Side-chain swaps in a minibinder against adenine phosphoribosyltransferase

The target is adenine phosphoribosyltransferase from Mycoplasma mycoides subsp. mycoides SC, with the sequence: MNLKEFVVDVKDFPKQGIVFKDITPLLNNKDAFKYTIDQMADFIKQLDVDVVVAPEARGFLLASAVAYAANKRFVLVRKPNKLPREVYDVEYSLEYGTNHQQIHVGDLKPNDKVVVIDDVLATGGTMQAIIDLVKLSKAEVIGMSFLIDLTFLHDVNLFDQYKVQKLIKY

The starting design is a 68-residue minibinder: MTEYERIIDELFEEVPHDISARYYLGFQLLDQAIEDPEFGEAFVKVARKYLGKNGDKFLAMIERERNQ

Folding the sequences together gives this model.
């Protein structure tokens, strides 16, 4: 299946004169959505995974379905002031701005083997923060799956030490 | 400031002050930036303001796609 066919241009959104790339038709097509979830779940089943981890916000949309399809636990990574219990916190920063990512203390167990699901790989900063949060929990990231890879925003060898799945490349 | 520069600047200001959201917006505008040279010039200029040196990676991608 060619998943790029479900990514469409929307004219004059959100403002007049803009042509906006929209990925939501992929979600609204039962065959494309099922294919996407099944590909990610099959990737996880080939690995010895204990738990799926995903960041907010769009990562949750895919990861919840993938965790269900693969019959795995699901743990959230969120921005500050969103998680109600004690958190580990990692500062993720790139050249402009600082972001924090947080995970509940105790949601991951020591020696958990983690797969991370997210919608877009850009520079890899969010993913590095998640790797660090998982290490703080005494667990280990063993794989990653992304719907979209923005290949021009990172080195070709980024995360080569991990099992990485990428469904759509740009 | 051109009209495209103003509009693109407003879009980047309206997304969260989260660099991942800004990269995603850049991706959402990329095809228009490739296909419309006037929009593309404005896009790259504004992208440098919000994305720093990674704005130059968008420029390189745009130029590469136009030369194919």
């Amino acid at each position: 299946m060619n998943l790029k066919e479900f990514v469409v241009d929307v004219k004059d959104f959100p403002k007049q004169g803009i042509v906006f790339k929209d990925i939501t038709p992929l979600l609204n097509n039962k065959d494309a959505f099922k294919y996407t979830i099944d590909q990610m779940a099959d990737f996880i089943k080939q690995l010895d995974v204990d738990v799926v981890v995903a960041p907010e916000a769009r990562g949750f949309l895919l990861a919840s379905a993938v965790a269900y399809a693969a019959n795995k636990r699901f743990v959230l990574v969120r921005k500050p002031n969103k998680l109600p219990r004690e958190v580990y916190d990692v500062e993720y920063s790139l050249e402009y701005g600082t972001n924090h990512q947080q995970i509940h203390v105790g949601d991951l167990k020591p020696n958990d083997k983690v797969v991370v699901i997210d919608d877009v790989l850009a520079t890899g900063g969010t993913m590095q923060a998640i790797i660090d949060l998982v290490k703080l929990s005494k667990a280990e990231v063993i794989g990653m799956s992304f719907l979209i890879d923005l290949t021009f925003l990172h080195d070709v060898n980024l995360f080569d030490q991990y099992k990485v799945q990428k469904l759509i490349k740009y | 400031m051109t009209e495209y520069e103003r509009i693109i600047d407003e879009l980047f200001e309206e997304v969260p002050h989260d660099i991942s959201a800004r990269y995603y917006l850049g991706f959402q505008l990329l095809d228009q930036a490739i296909e419309d040279p006037e929009f593309g010039e404005a896009f790259v200029k504004v992208a440098r303001k919000y994305l720093g040196k990674n704005g130059d990676k968008f420029l390189a991608m745009i130029e590469r796609e136009r030369n194919q």

The site combines nonpolar and charged surfaces. Target residues I148, L150, F152, L153 and Y170 form a largely hydrophobic patch, which meets the binder's second and fourth helices. The second helix also reaches target loop residues V120, A122 and T123, and strands carrying D9, F20 and K21. The binder's first helix lies against the target loop bearing P14, K15 and I18, while another target loop presents L94, E95 and Y96.

All structures and binding effects described here are predicted by computation, and none is measured. Each design is made from, and compared with, the best sequence so far, called the parent.

The first design, I7D/G52M, is predicted to bind about as well as the starting sequence, which remains the parent. Binder I7 rests against target K15 and I18, whereas aspartate gives up I18 and forms a salt bridge with K15. Methionine at binder position 52 leans on target E95, which glycine only grazes. Elsewhere, binder L11 and E14 lose their hold on target K15, so gains and losses may cancel.

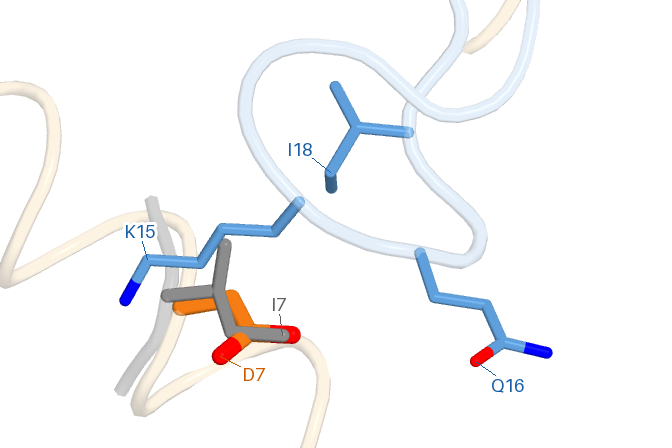
The I7D swap beside target K15, Q16 and I18, with the old side chain in gray, the new one in orange and target residues in blue. Throughout, dashed lines are the polar contacts of just the one model drawn; some don't hold up in repeat predictions, and the text doesn't count them.

M61Y is expected to enhance affinity greatly. In the binder's fourth helix, methionine touches only target F152, while tyrosine spans both F152 and Y170. A broad ring plausibly suits these aromatic neighbors and covers more of the hydrophobic patch. The improvement comes even though binder L11 and E14 again lose contact with target K15. This design becomes the parent.

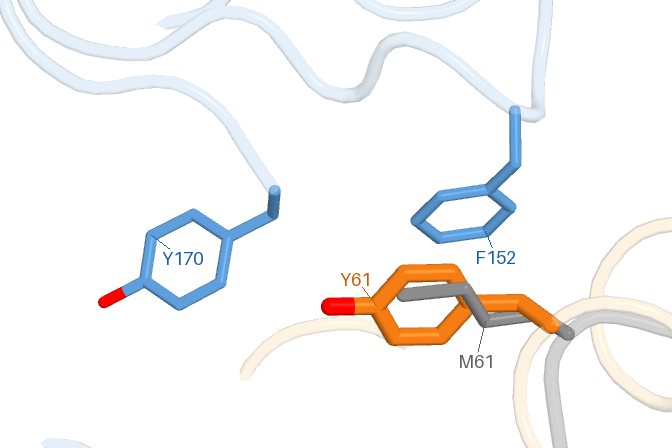
The M61Y swap beside target F152 and Y170.

K57W is far inferior by the score and is set aside. Binder K57 lies along target F152 and L153, and tryptophan keeps both while adding H154. However, binder Y61, a helical turn away, loses target Y170. The bulky indole may disturb the fit of its neighbor, so that a local gain in contact comes at a cost to the wider interface.

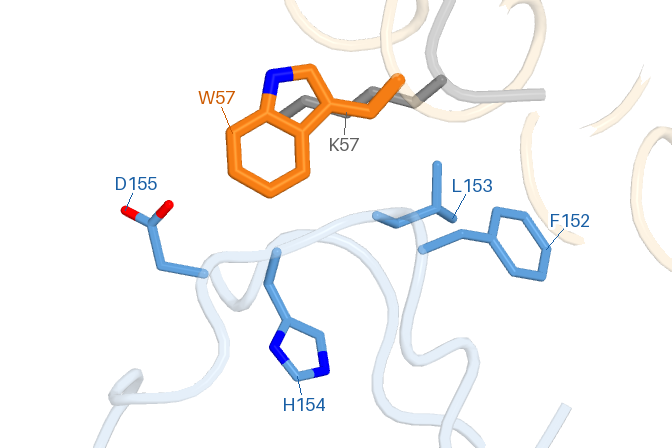
The K57W swap with target F152, L153, H154 and D155.

With Y50P, the design is predicted to bind worse, and the parent stands. The binder's tyrosine only brushes target Y96, and proline makes no lasting contact, so the interface offers little explanation. A likelier cause lies within the binder's third helix, where proline cannot donate the usual backbone hydrogen bond.

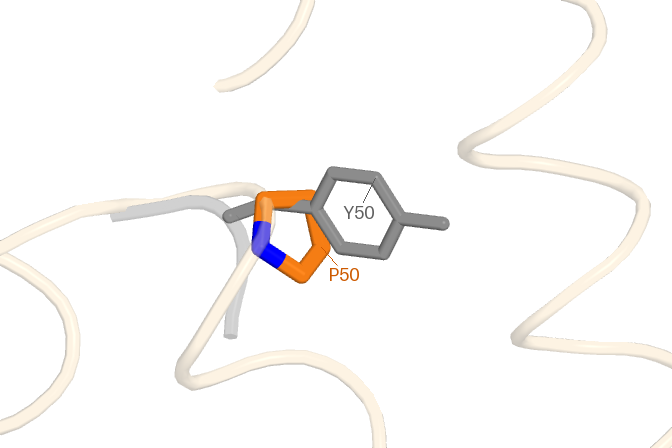
The Y50P swap, with no target residue near enough to be drawn.

Y61F is expected to reduce affinity, so tyrosine stays. Phenylalanine still meets target F152 but, like the original methionine, does not engage Y170. Because the swap removes only a hydroxyl group, it suggests that aromatic character is not the whole benefit of binder Y61, and that the extra reach or polarity of its tip matters.

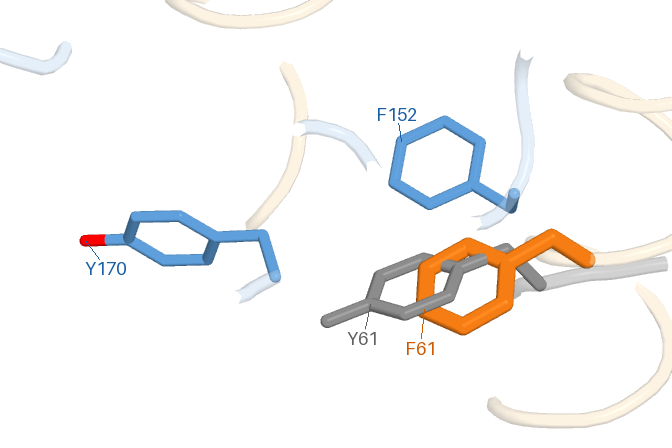
The Y61F swap beside target F152 and Y170.

The Y24Q/D31Q design is predicted to bind much worse and is dropped. Binder Y24 sits against target R58 and V120, whereas glutamine scarcely reaches R58. At binder position 31, glutamine removes a negative charge close to target D9 but also forfeits the salt bridge to target K21. Either the lost ring or the lost charge pair could be responsible, and this design does not separate them.

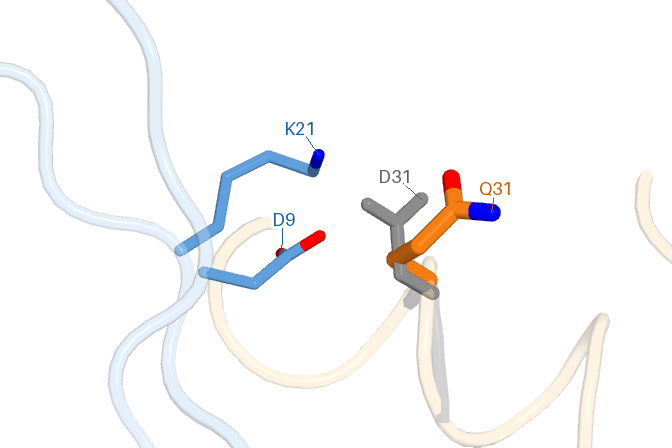
The D31Q swap beside target D9 and K21.

By the score, E10W/L30R is greatly inferior, leaving the parent in place. Tryptophan at binder position 10 trades a salt bridge with target K15 for surface contact with P14 and K15. Arginine at binder position 30 touches target F152, as leucine does, but brings a charge to the hydrophobic patch, and binder Y61 loses target Y170. Both the broken salt bridge and the poorly matched charge may contribute.

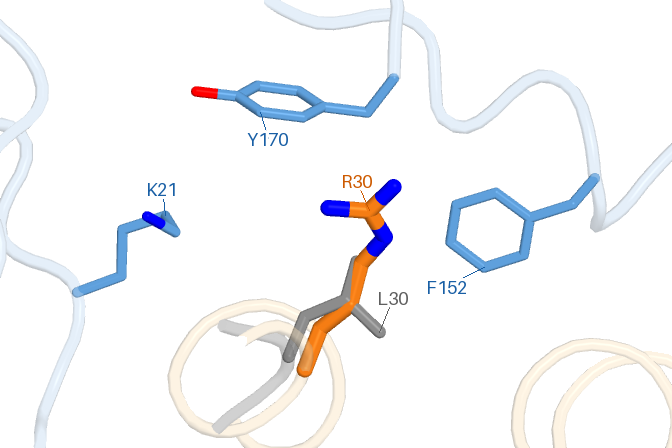
The L30R swap with target K21, F152 and Y170.

G52S leaves predicted affinity essentially unchanged and is not kept. Glycine in this binder loop makes only glancing contact with target Y96, while serine forms a hydrogen bond to target E95. Such a bond may be worth little when both partners could otherwise bond with water.

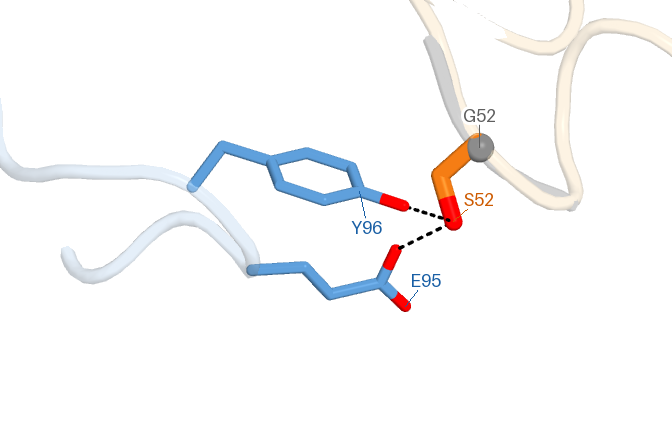
The G52S swap near target E95 and Y96.

S20V/Q28F is far inferior by the score, and neither swap is retained. In the parent, binder S20 lightly touches target T126, and binder Q28 lies against target F20 while its backbone bonds to that of target K21. The new design cannot be placed reliably on the target, so there are no new contacts to interpret. Larger nonpolar groups might crowd the second helix's binding face, but that is conjecture.

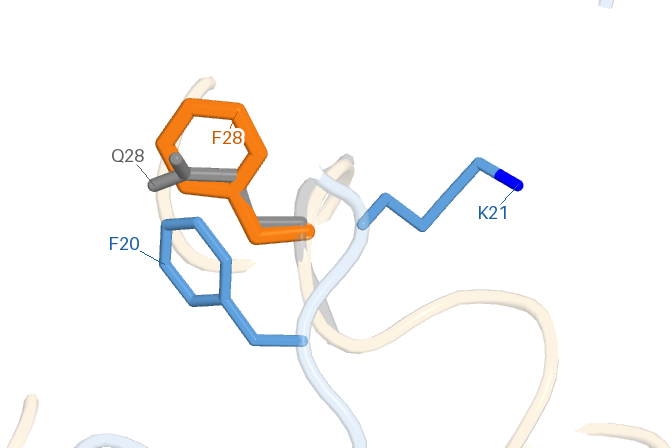
The Q28F swap with target F20 and K21.

A large reduction in affinity is expected from D18Y/D31P, which is also discarded. Binder D18 and D31 form salt bridges with target K79 and K21, respectively. Their replacements still touch those lysines but cannot pair with their charges. Proline may additionally distort the binder's second helix, so the cost could be both electrostatic and structural.

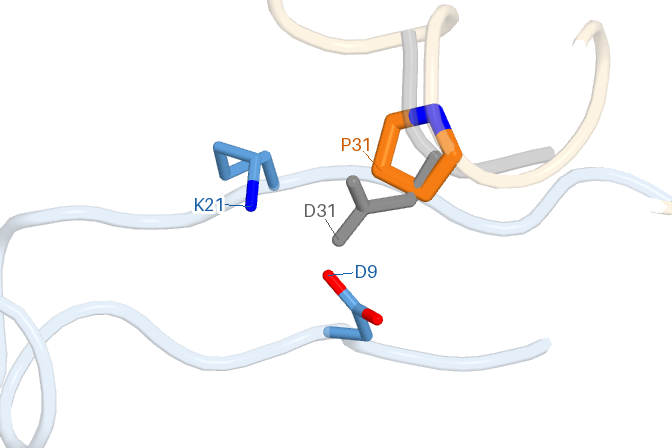
The D31P swap beside target D9 and K21.

E10L/F58V is predicted to bind far worse than the parent, which is kept. Leucine at binder position 10 loses the salt bridge to target K15 and finds no stable partner instead. Binder F58 covers target F152 and L153, but the smaller valine reaches only F152. Thinner coverage of the hydrophobic patch is a reasonable explanation, although its effect cannot be separated from the loss of the glutamate.

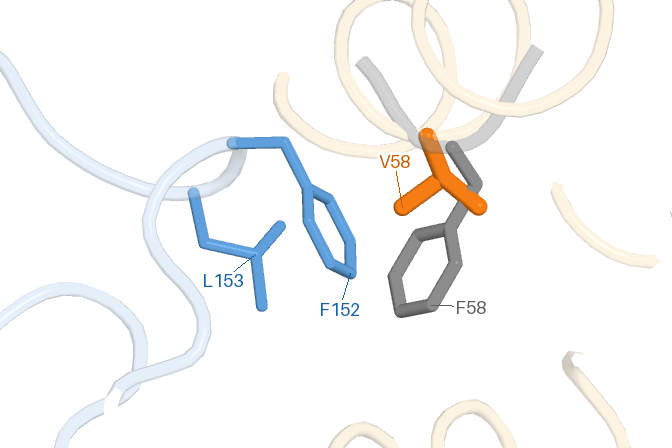
The F58V swap beside target F152 and L153.

Y23F/N54Y is superior by the score. Phenylalanine at binder position 23 preserves the tyrosine's contacts with target A122, T123 and L153 and adds L94. At binder position 54, asparagine only skims target T123 and L153, whereas tyrosine settles against both. The rings may together fill this mostly nonpolar region more completely, though neither can be credited alone. Both swaps join M61Y in the new parent.

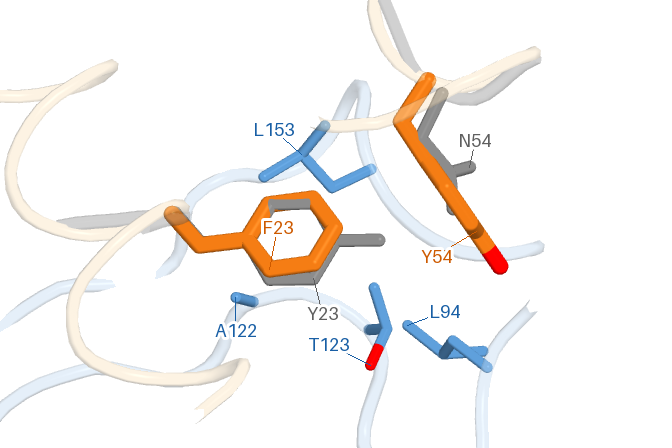
The Y23F and N54Y swaps among target L94, A122, T123 and L153.

L11D is expected to reduce affinity and is not carried forward. In the parent, binder L11 rests on target P14 and K15. Aspartate keeps the proline contact and forms a salt bridge with the lysine. That charge pair apparently fails to repay the loss of nonpolar surface, perhaps because aspartate is costly to strip of water and is also less favorable in a helix.

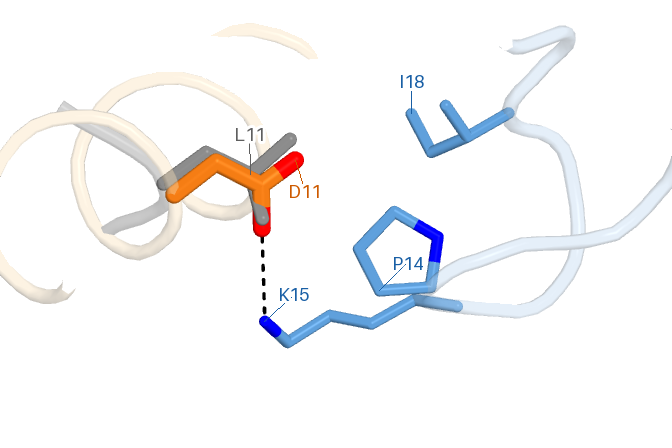
The L11D swap with target P14, K15 and I18.

The Y54Q/Y61T design is predicted to bind much worse, so both tyrosines remain. Glutamine at binder position 54 loses target L153 and only brushes L94 and T123. Threonine at binder position 61 retains target F152 but not Y170, and binder K57 also parts from target L153. This retreat from the hydrophobic patch agrees with the earlier results at position 61, although each swap's share is unknown.

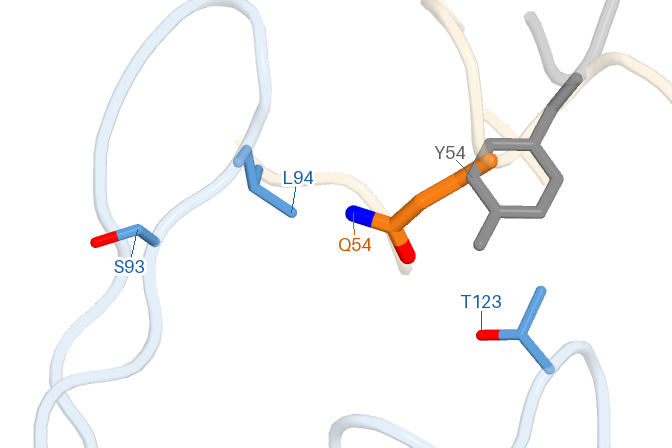
The Y54Q swap near target S93, L94 and T123, with the old binder superimposed on the new pose.

P16K/D31S is expected to enhance affinity. Binder P16 has no persistent target contact, whereas lysine lies against target Y96. Serine at binder position 31 gives up the salt bridge to target K21 but hydrogen bonds to both K21 and D9, with no like charge beside the latter. It may thus relieve repulsion while keeping a polar link to the lysine, which neither glutamine nor proline provides. Binder H17 and I19 also gain contact with target N99, and binder L25 with target F20. The credit belongs to the pair, and both swaps pass into the parent.

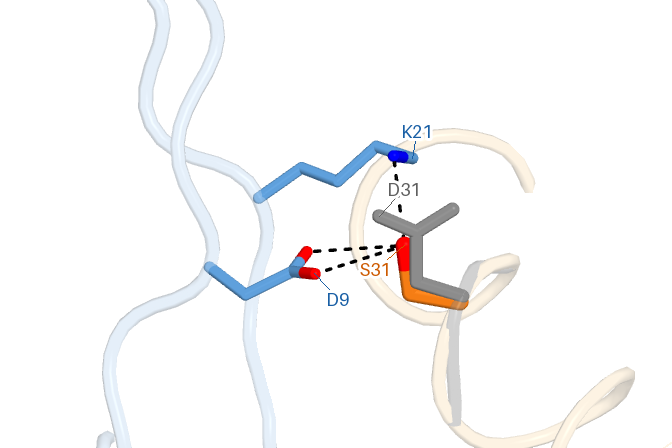
The D31S swap beside target D9 and K21.

I19E/Q28L is about level with the parent by the score and does not replace it. Binder I19 fits against target Y92, S93, L94 and N99, while glutamate keeps only Y92 and the backbone hydrogen bond to N99. Leucine at binder position 28 preserves the contact with target F20 and the backbone bond to target K21, and now also rests against that lysine. This gain may offset the losses, which include hydrogen bonds from binder H17 and S20 to target N99 and T126.

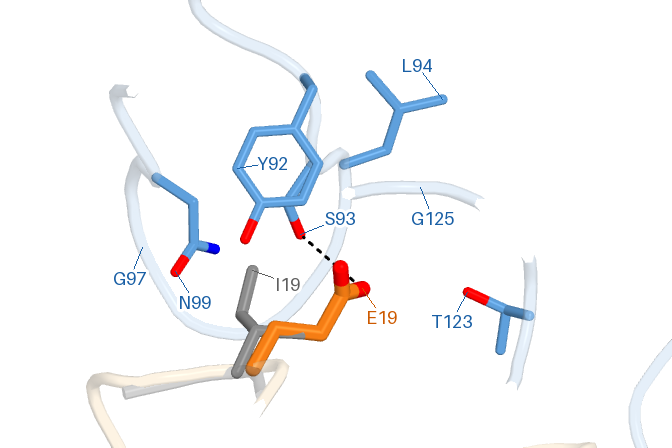
The I19E swap among target residues including Y92, S93, L94 and N99.

The best design overall carries P16K/Y23F/D31S/N54Y/M61Y. Its interface is modelled with confidence, and it is predicted to bind far better than the starting design.

Its sequence is: MTEYERIIDELFEEVKHDISARFYLGFQLLSQAIEDPEFGEAFVKVARKYLGKYGDKFLAYIERERNQ

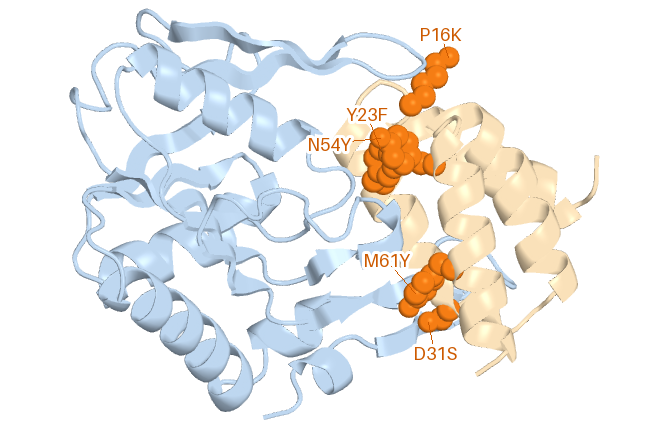
The final complex, with the target in pale blue, the binder in pale orange and side chains that differ from the start as orange spheres.

The predictions favor, above all, broad nonpolar and aromatic coverage of the target around F152, L153 and Y170. The clearest case is binder position 61, where tyrosine reaches target Y170 and outperforms both methionine and phenylalanine. Binder F27, L30 and F58 share this patch, and F23 and Y54, favored as a pair, extend the coverage to target L94 and T123. Binder I19 and Y24 add further contact, although neither is tested alone.

At the charged parts of the site, the favored designs keep acidic residues at binder positions 10 and 18, opposite target K15 and K79. They place a small, neutral hydrogen-bonding side chain at binder position 31, where target D9 and K21 lie together, along with a lysine at binder position 16 against target Y96. These preferences rest on paired swaps and are correspondingly less certain.

The predictions disfavor proline within the binder's helices, tryptophan at position 57 and aspartate at position 11, as well as designs that shrink the interface aromatics or put a charge at position 30. An added hydrogen bond or salt bridge is not enough in itself to improve predicted binding, and new contacts appear most useful when they leave the existing hydrophobic fit intact.